# Substitutions at a nanobody interface with a DUF2000 protein

The target was a DUF2000 domain-containing protein from Pseudomonadota, and the binder was a nanobody (VHH).

Target sequence: MSHRCVLIINPALPTGLIANTAAVLALGIGKLQPDINGPLITDSEGLLHQGITQLPLPILAADVERLHSLRQQAAELVPDLQVVDFCQEAQTARSYEQYSERLAQDGRHLTYHGLLLFGPKALVTSLSGNLPLLK

Starting nanobody: QVQLVESGGGLVQPGGSLRLSCAASGFALRFYTSSWVRQAPGEGFEWVSSIEPDGSTEDGDSAKGRFTTSRDDAKNTLYLQMSNLQPEDTGVYYCATSLHFQFEERLVSWGQGTQVTVSS

Folding the sequences together gives this model.
Amino acid sequence: MSHRCVLIINPALPTGLIANTAAVLALGIGKLQPDINGPLITDSEGLLHQGITQLPLPILAADVERLHSLRQQAAELVPDLQVVDFCQEAQTARSYEQYSERLAQDGRHLTYHGLLLFGPKALVTSLSGNLPLLK
Amino acid sequence: QVQLVESGGGLVQPGGSLRLSCAASGFALRFYTSSWVRQAPGEGFEWVSSIEPDGSTEDGDSAKGRFTTSRDDAKNTLYLQMSNLQPEDTGVYYCATSLHFQFEERLVSWGQGTQVTVSS
């Protein structure tokens, strides 16, 4: 069974926010799908290296409007597709509680920085297949 | 190169007005929290006001009702409109930018400052 994991990030973000967005999304899927990571490795000098992803993690680009549309489409494919999102409202929040309150007040107008899609190849490709790599 | 340059300071009489500018280069202000901070002679730094990426503003106690912070994204410039200036407003005014990283604010850049002097 072939599963895919892709990230989709707004290329207009500053480099630091692109990197932060990718990190947040990866932490989310890492909790949901811990078997993505391989095991500990001991190198030739006896040093231990923590396990990292066994799956490719390509990063694709989409602007703010496209990210919003993709998020709505992805919701219709849950639970077969798993989705992690990250938005400006979360990034600028002063606490997880404030972030939660912002989402409760207005979930229709979130400004997404990025999405992560995990699931069967056909589902992931149906949403992301036309998107270019973030360069 | 990331850079912030303040301008618009000068000598003004009590009750007067000034508009400070902070021109940003090397990055787009619209993604950052932008702030005005001032320092009177021999004093510590005092936060004056901030504007968030979404345009919302927050003012310090000394600024409320007298100062207005704004951002022009097309010119990549932060402004501080000051009115009814008093001698205690005298000091060097700096602009600063920061990013929030999940509940922590981290300073990104800080300007060289522009002098405001309020005296008769």

The site drew mainly on two stretches of the target. One ran from a loop bearing Ala12, Leu13 and Pro14 into a helix bearing Leu17, Asn20 and Val24. The other included Phe86 on a strand, helical Gln91 and Thr92, and a loop from Ala93 to Ser95 leading to Tyr96. Numbering is sequential along each chain and follows no antibody scheme.

All structures and binding outcomes here were computational predictions, with nothing measured. Each variant was made from the best nanobody so far, called the working design.

## 1. Positions 32, 103 and 105

Changing the nanobody's tyrosine 32 to aspartate, phenylalanine 103 to tryptophan and glutamate 105 to leucine was predicted to destabilize the complex greatly. Tyr32, in CDR1, had rested on target Pro14, and Phe103, in CDR3, had lain against target Ala93 through Tyr96. Glu105 had no consistent partner. The variant could not be placed reliably, so its contacts were unknown. Losing a ring beside the proline or crowding the target loop could each have contributed.

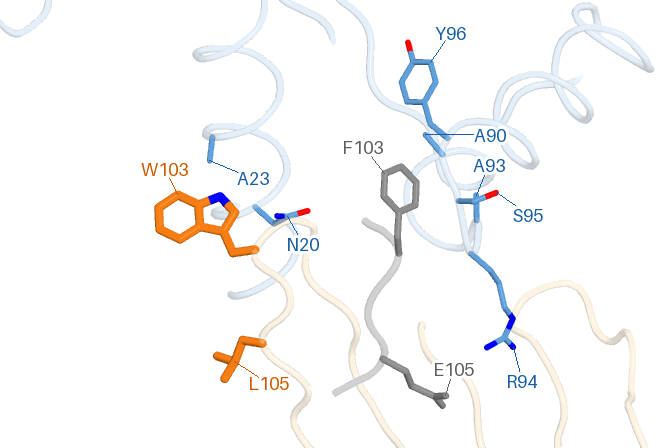
Phenylalanine 103 to tryptophan and glutamate 105 to leucine, overlaid on the earlier pose, with old side chains gray, new ones orange and target residues, including Ala93 through Tyr96, blue. The close-ups each come from a single predicted structure, whose polar contacts are dashed; the text follows the consensus of the predictions, so the two can differ.

## 2. Positions 32, 99 and 100

The variant with tyrosine 32 to tryptophan, leucine 99 to methionine and histidine 100 to glycine was predicted to bind more weakly. Besides Tyr32 on target Pro14, it altered Leu99, which had touched target Leu17, and His100, which had packed against target Thr92 and Arg94. His100 had also hydrogen-bonded to Arg94 and, through its own backbone, to target Gln91. No dependable pose emerged. Glycine removes side-chain contacts and loosens a loop, making it a plausible but unproven cause.

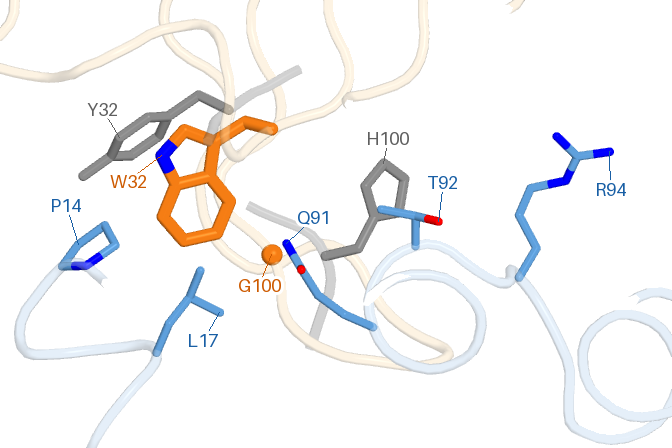
Histidine 100 to glycine and tyrosine 32 to tryptophan, with target Pro14, Gln91, Thr92 and Arg94.

## 3. Positions 28, 98 and 106

Together, alanine 28 to aspartate, serine 98 to alanine and arginine 106 to glutamine were predicted to destabilize the complex. None of these positions held a steady contact before or after. The nanobody even gained hydrogen bonds, from His100, Gln102 and Phe103 to the target backbone at Thr92, Gln91 and Ala93, respectively. The contacts therefore did not explain the result.

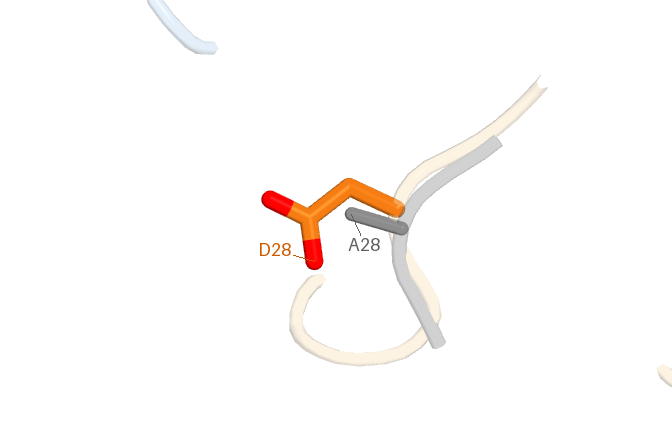
Alanine 28 to aspartate, with no target residue near enough to be drawn.

## 4. Positions 53, 102 and 103

With proline 53 to glutamine, glutamine 102 to leucine and phenylalanine 103 to histidine, the nanobody was predicted to bind far more weakly. Pro53, in CDR2, had leaned on target Thr92, while Gln102 had hydrogen-bonded to target Asn20 and touched target Phe86. Leucine's side chain cannot form that bond, and histidine is smaller and more polar than phenylalanine. The new pose was uncertain, and the three effects could not be separated.

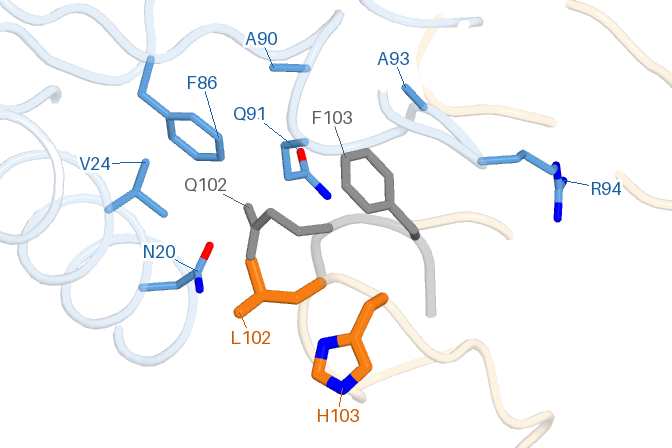
Phenylalanine 103 to histidine and glutamine 102 to leucine, overlaid on the earlier pose beside target Asn20, Phe86, Ala93 and Arg94.

## 5. Position 103

On its own, phenylalanine 103 to valine was predicted to destabilize the complex severely. The ring had spanned target Ala93, Arg94, Ser95 and Tyr96, and without it the nanobody had no trustworthy placement. Valine is also hydrophobic, so the loss suggested that this stretch needed the reach and flat face of the ring.

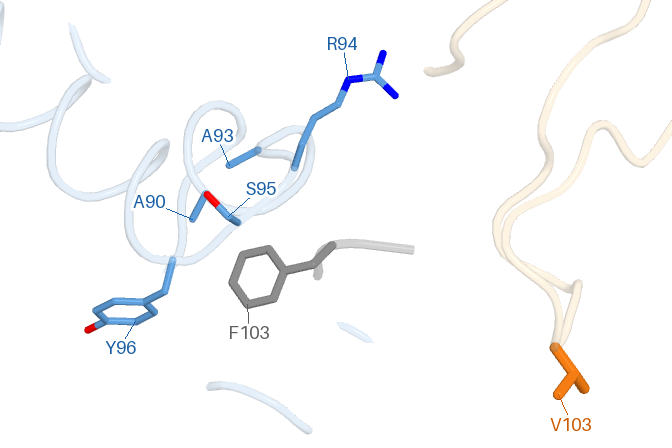
Phenylalanine 103 to valine, overlaid on the earlier pose beside target Ala90 and Ala93 through Tyr96.

## 6. Position 102

The single substitution of glutamine 102 to glycine gave a variant predicted to bind much more weakly. It removed the side chain that had reached target Asn20 and Phe86, and left the pose unresolved. Either those lost contacts or added flexibility in CDR3 could explain this. The starting nanobody remained the working design.

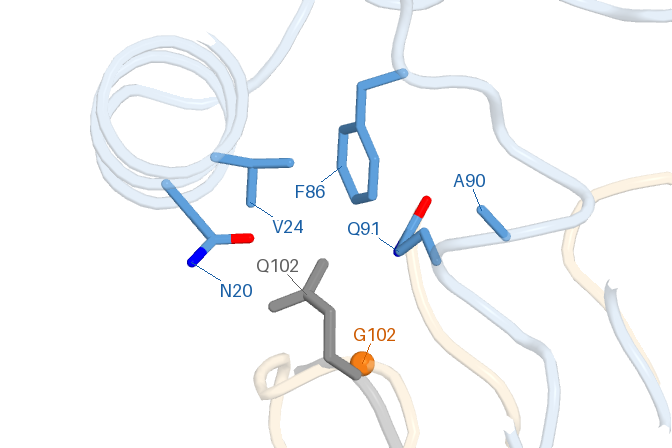
Glutamine 102 to glycine, with target Asn20, Val24 and Phe86.

## 7. Positions 28, 100 and 101

Changing alanine 28 to proline, histidine 100 to tyrosine and phenylalanine 101 to tyrosine was predicted to stabilize the complex. Tyr100 preserved histidine's hydrogen bonds to target Gln91 and Arg94 and its packing against Thr92 and Arg94. Tyr101 lay on target Asn20 as phenylalanine had, Pro28 made no steady contact, and the nanobody's Gln102 lost its contact with target Phe86.

No new contact accounted for the gain. A larger ring against the arginine or a stiffer CDR1 might have helped, but neither was isolated. All three substitutions entered the working design.

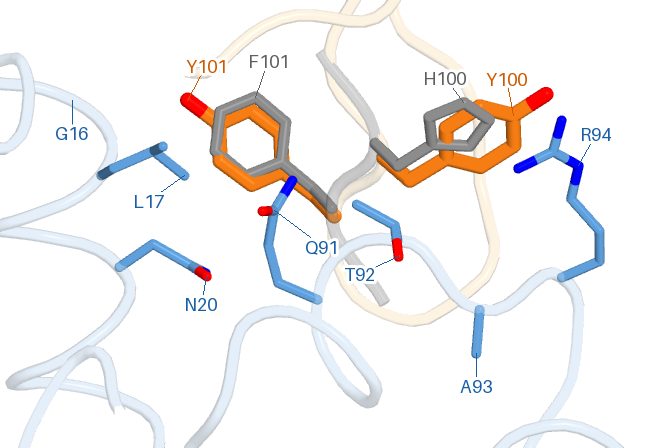
Histidine 100 to tyrosine and phenylalanine 101 to tyrosine, with target Asn20, Gln91, Thr92 and Arg94.

## 8. Position 99

The variant carrying only leucine 99 to valine was predicted to bind more tightly. Both side chains packed against target Leu17, so the hydrophobic pairing survived. Valine is shorter and branches nearer the backbone, and it may have fitted more comfortably or steadied CDR3. Val99 was carried forward.

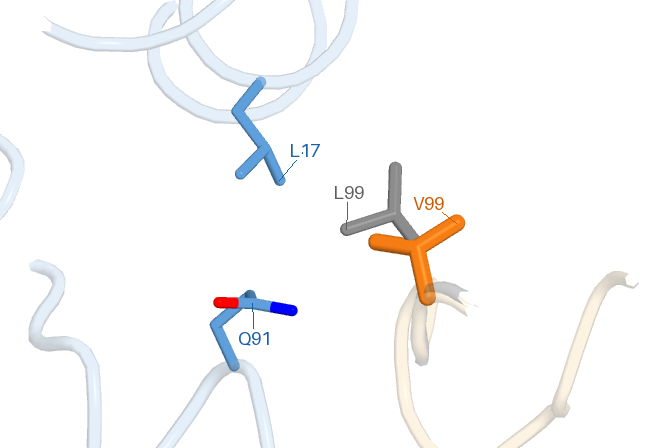
Leucine 99 to valine, with target Leu17 and Gln91.

## 9. Positions 31, 100 and 103

A large destabilization was predicted for phenylalanine 31 to tyrosine, tyrosine 100 to phenylalanine and phenylalanine 103 to leucine. Phe31 had covered target Ala12, Leu13 and Pro14, and Tyr100 had hydrogen-bonded to target Arg94. The variant, which had no reliable pose, added a hydroxyl at the first position and removed one at the second. It also lost the ring at 103, which variant 5 suggested could be costly enough alone.

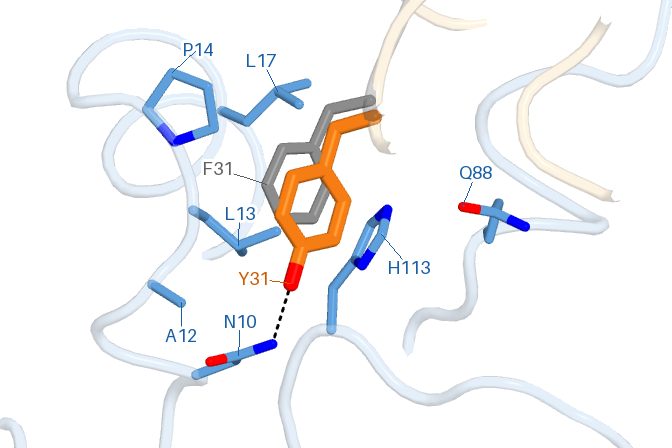
Phenylalanine 31 to tyrosine, with target Ala12, Leu13, Pro14 and Leu17.

## 10. Position 31

Phenylalanine 31 to leucine, made alone, was predicted to make the nanobody bind far more weakly. Leu31 still touched target Leu13 and Pro14 but no longer reached Ala12, and the nanobody's Val99 lost contact with target Leu17. A broad ring here seemed both to cover the nonpolar loop and to help seat CDR3 nearby.

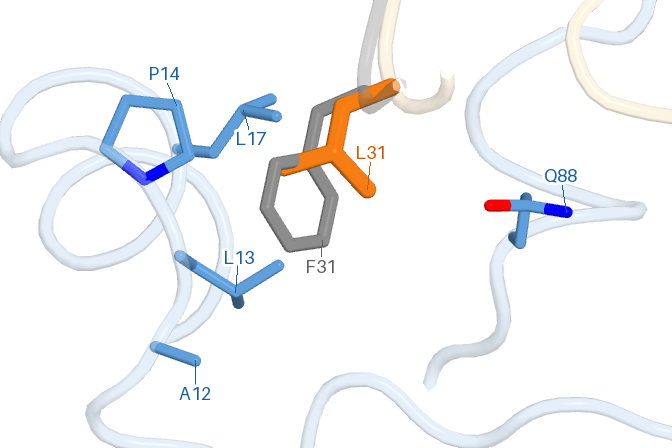
Phenylalanine 31 to leucine, with target Ala12, Leu13, Pro14 and Leu17.

## 11. Positions 28, 31 and 102

Combining proline 28 to valine, phenylalanine 31 to methionine and glutamine 102 to leucine was predicted to destabilize the complex strongly. Pro28 had only grazed target Pro14. Phe31 had covered that loop, and Gln102 in this working design had bonded to target Asn20 while resting on target Val24. The new contacts could not be assigned, but variants 6 and 10 pointed to the lost amide and ring as likelier causes than the lost proline.

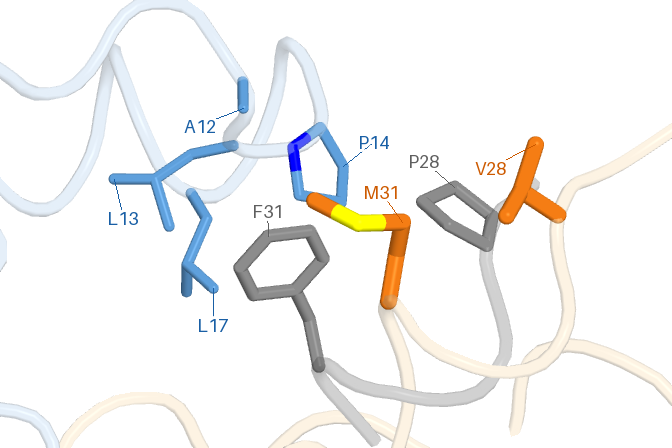
Phenylalanine 31 to methionine and proline 28 to valine, with target Ala12, Leu13, Pro14 and Leu17.

## 12. Positions 99, 100 and 102

After valine 99 to tyrosine, tyrosine 100 to serine and glutamine 102 to phenylalanine, the nanobody was predicted to bind much more weakly. These substitutions enlarged the residue facing target Leu17, shrank the one against target Arg94 and removed the amide that had bonded to target Asn20. Any of them could have spoiled the fit, and the modelled arrangement was too uncertain to say more.

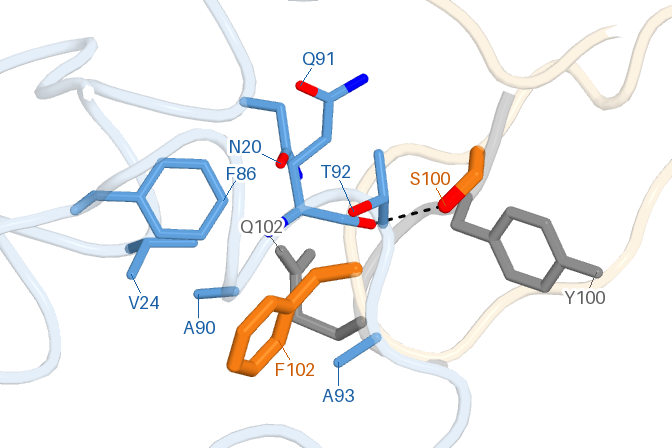
Glutamine 102 to phenylalanine and tyrosine 100 to serine, with target Asn20, Val24, Gln91 and Thr92.

## 13. Positions 53, 101 and 102

Proline 53 to tyrosine, tyrosine 101 to glutamine and glutamine 102 to valine were together predicted to destabilize the complex greatly. Tyr53 kept proline's packing against target Gln88 and Thr92 and added a hydrogen bond to Thr92. Gln101 stayed on target Asn20 and bonded to the backbone of target Gly16, while the nanobody's Phe31 gained contact with target Leu17.

Val102, however, touched target Phe86 instead of Val24 and made no bond to Asn20. The additions apparently could not offset losing that bond, the ring at 101 or proline's rigidity. A new hydrogen bond often yields little, because both partners must first give up bonds to water.

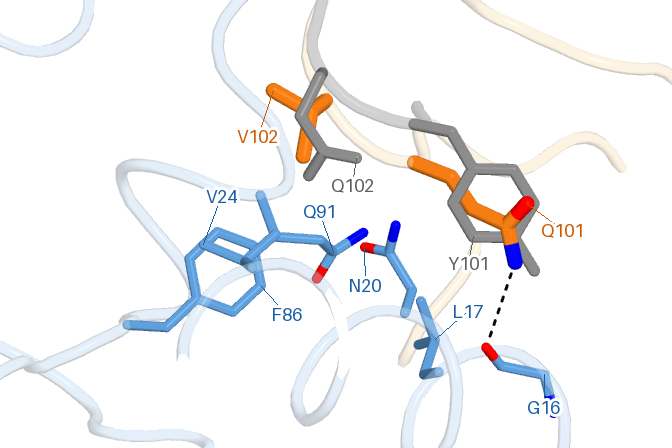
Glutamine 102 to valine and tyrosine 101 to glutamine, with target Gly16, Asn20, Val24 and Phe86.

## 14. Positions 100, 102 and 103

The variant with tyrosine 100 to histidine, glutamine 102 to leucine and phenylalanine 103 to valine was predicted to bind far more weakly. It found no convincing pose. Histidine had supported the bonds to target Gln91 and Arg94 in the starting nanobody, so the likelier causes were losing the bond to target Asn20 and the ring against target Ala93 through Tyr96.

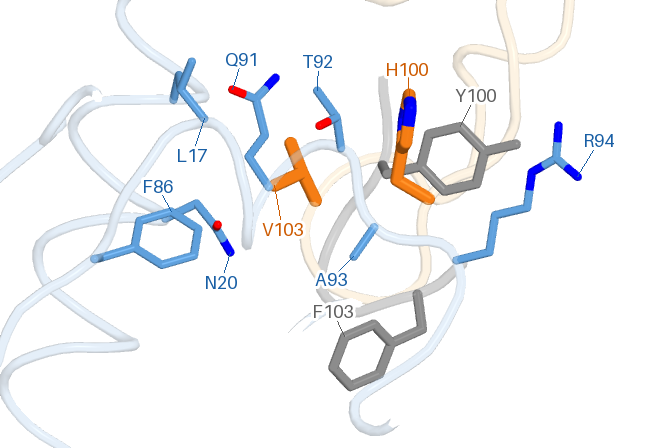
Tyrosine 100 to histidine and phenylalanine 103 to valine, with target Gln91 through Arg94.

## 15. Positions 28, 31 and 52

With proline 28 to leucine, phenylalanine 31 to tryptophan and glutamate 52 to aspartate, the nanobody was predicted to bind more tightly. Trp31 covered target Ala12, Leu13 and Pro14 as phenylalanine had, and Asp52 kept glutamate's salt bridge to target Arg94. Leu28 lacked even proline's faint contact with target Pro14. The broader ring may have buried more nonpolar surface, or the shorter acid may have paired with less loss of flexibility, but neither was tested alone. This variant became the working design.

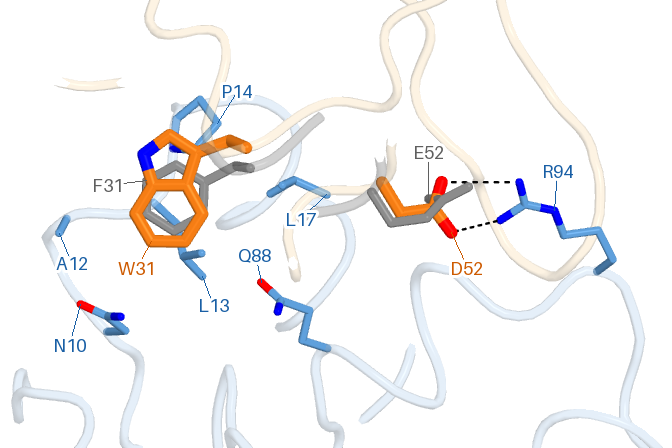
Phenylalanine 31 to tryptophan and glutamate 52 to aspartate, with target Ala12, Leu13, Pro14 and Arg94.

## 16. Positions 32, 101 and 103

Changing tyrosine 32 to phenylalanine, tyrosine 101 to asparagine and phenylalanine 103 to tyrosine was predicted to destabilize the complex severely. The old residues had met target Pro14, Asn20 and the Ala93 to Tyr96 stretch, respectively, and their replacements could not be located with confidence. Losing the ring at 101 or burying a hydroxyl at 103 were possible causes, although the hydroxyl lost at 32 could also have mattered. The working design was unchanged.

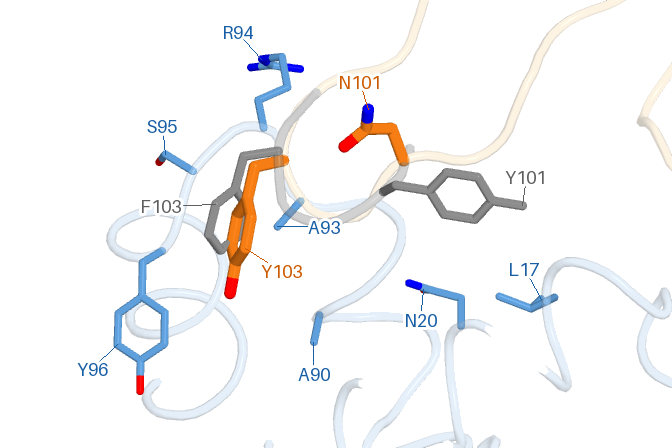
Phenylalanine 103 to tyrosine and tyrosine 101 to asparagine, with target Asn20 and Ala93 through Tyr96.

## The resulting design

Variant 15 was the best overall and was predicted to bind far more tightly than the starting nanobody, with a confidently modelled interface. It differed from the start at Leu28, Trp31, Asp52, Val99, Tyr100 and Tyr101.

Final nanobody: QVQLVESGGGLVQPGGSLRLSCAASGFLLRWYTSSWVRQAPGEGFEWVSSIDPDGSTEDGDSAKGRFTTSRDDAKNTLYLQMSNLQPEDTGVYYCATSVYYQFEERLVSWGQGTQVTVSS

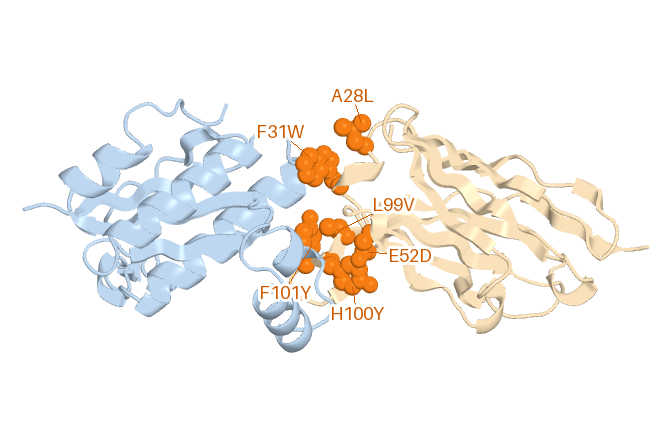
The whole final complex, with the target pale blue, the nanobody pale orange and side chains that differ from the start as orange spheres.

## What this target wants from a binder

The predictions favored an interface carried by nanobody positions 99 to 103 and 31. Single substitutions gave the clearest evidence: phenylalanine at 103 against target Ala93 through Tyr96, glutamine at 102 bonding to target Asn20, compact valine at 99 on target Leu17, and a broad nonpolar ring at 31 over target Ala12 through Pro14. Combined substitutions supported tryptophan as that ring, tyrosines at 100 and 101 against target Arg94 and Asn20, and aspartate at 52 pairing with Arg94. The nanobody's Tyr32 and Pro53 stayed on target Pro14 and Thr92, though neither was tested alone.

The predictions argued against trading the rings at 31 and 103 for smaller aliphatic side chains, and against assuming that extra hydrogen bonds would stabilize the complex. Above all, they favored keeping the nanobody's Gln102 and Phe103, since every variant that replaced either was predicted to bind far more weakly.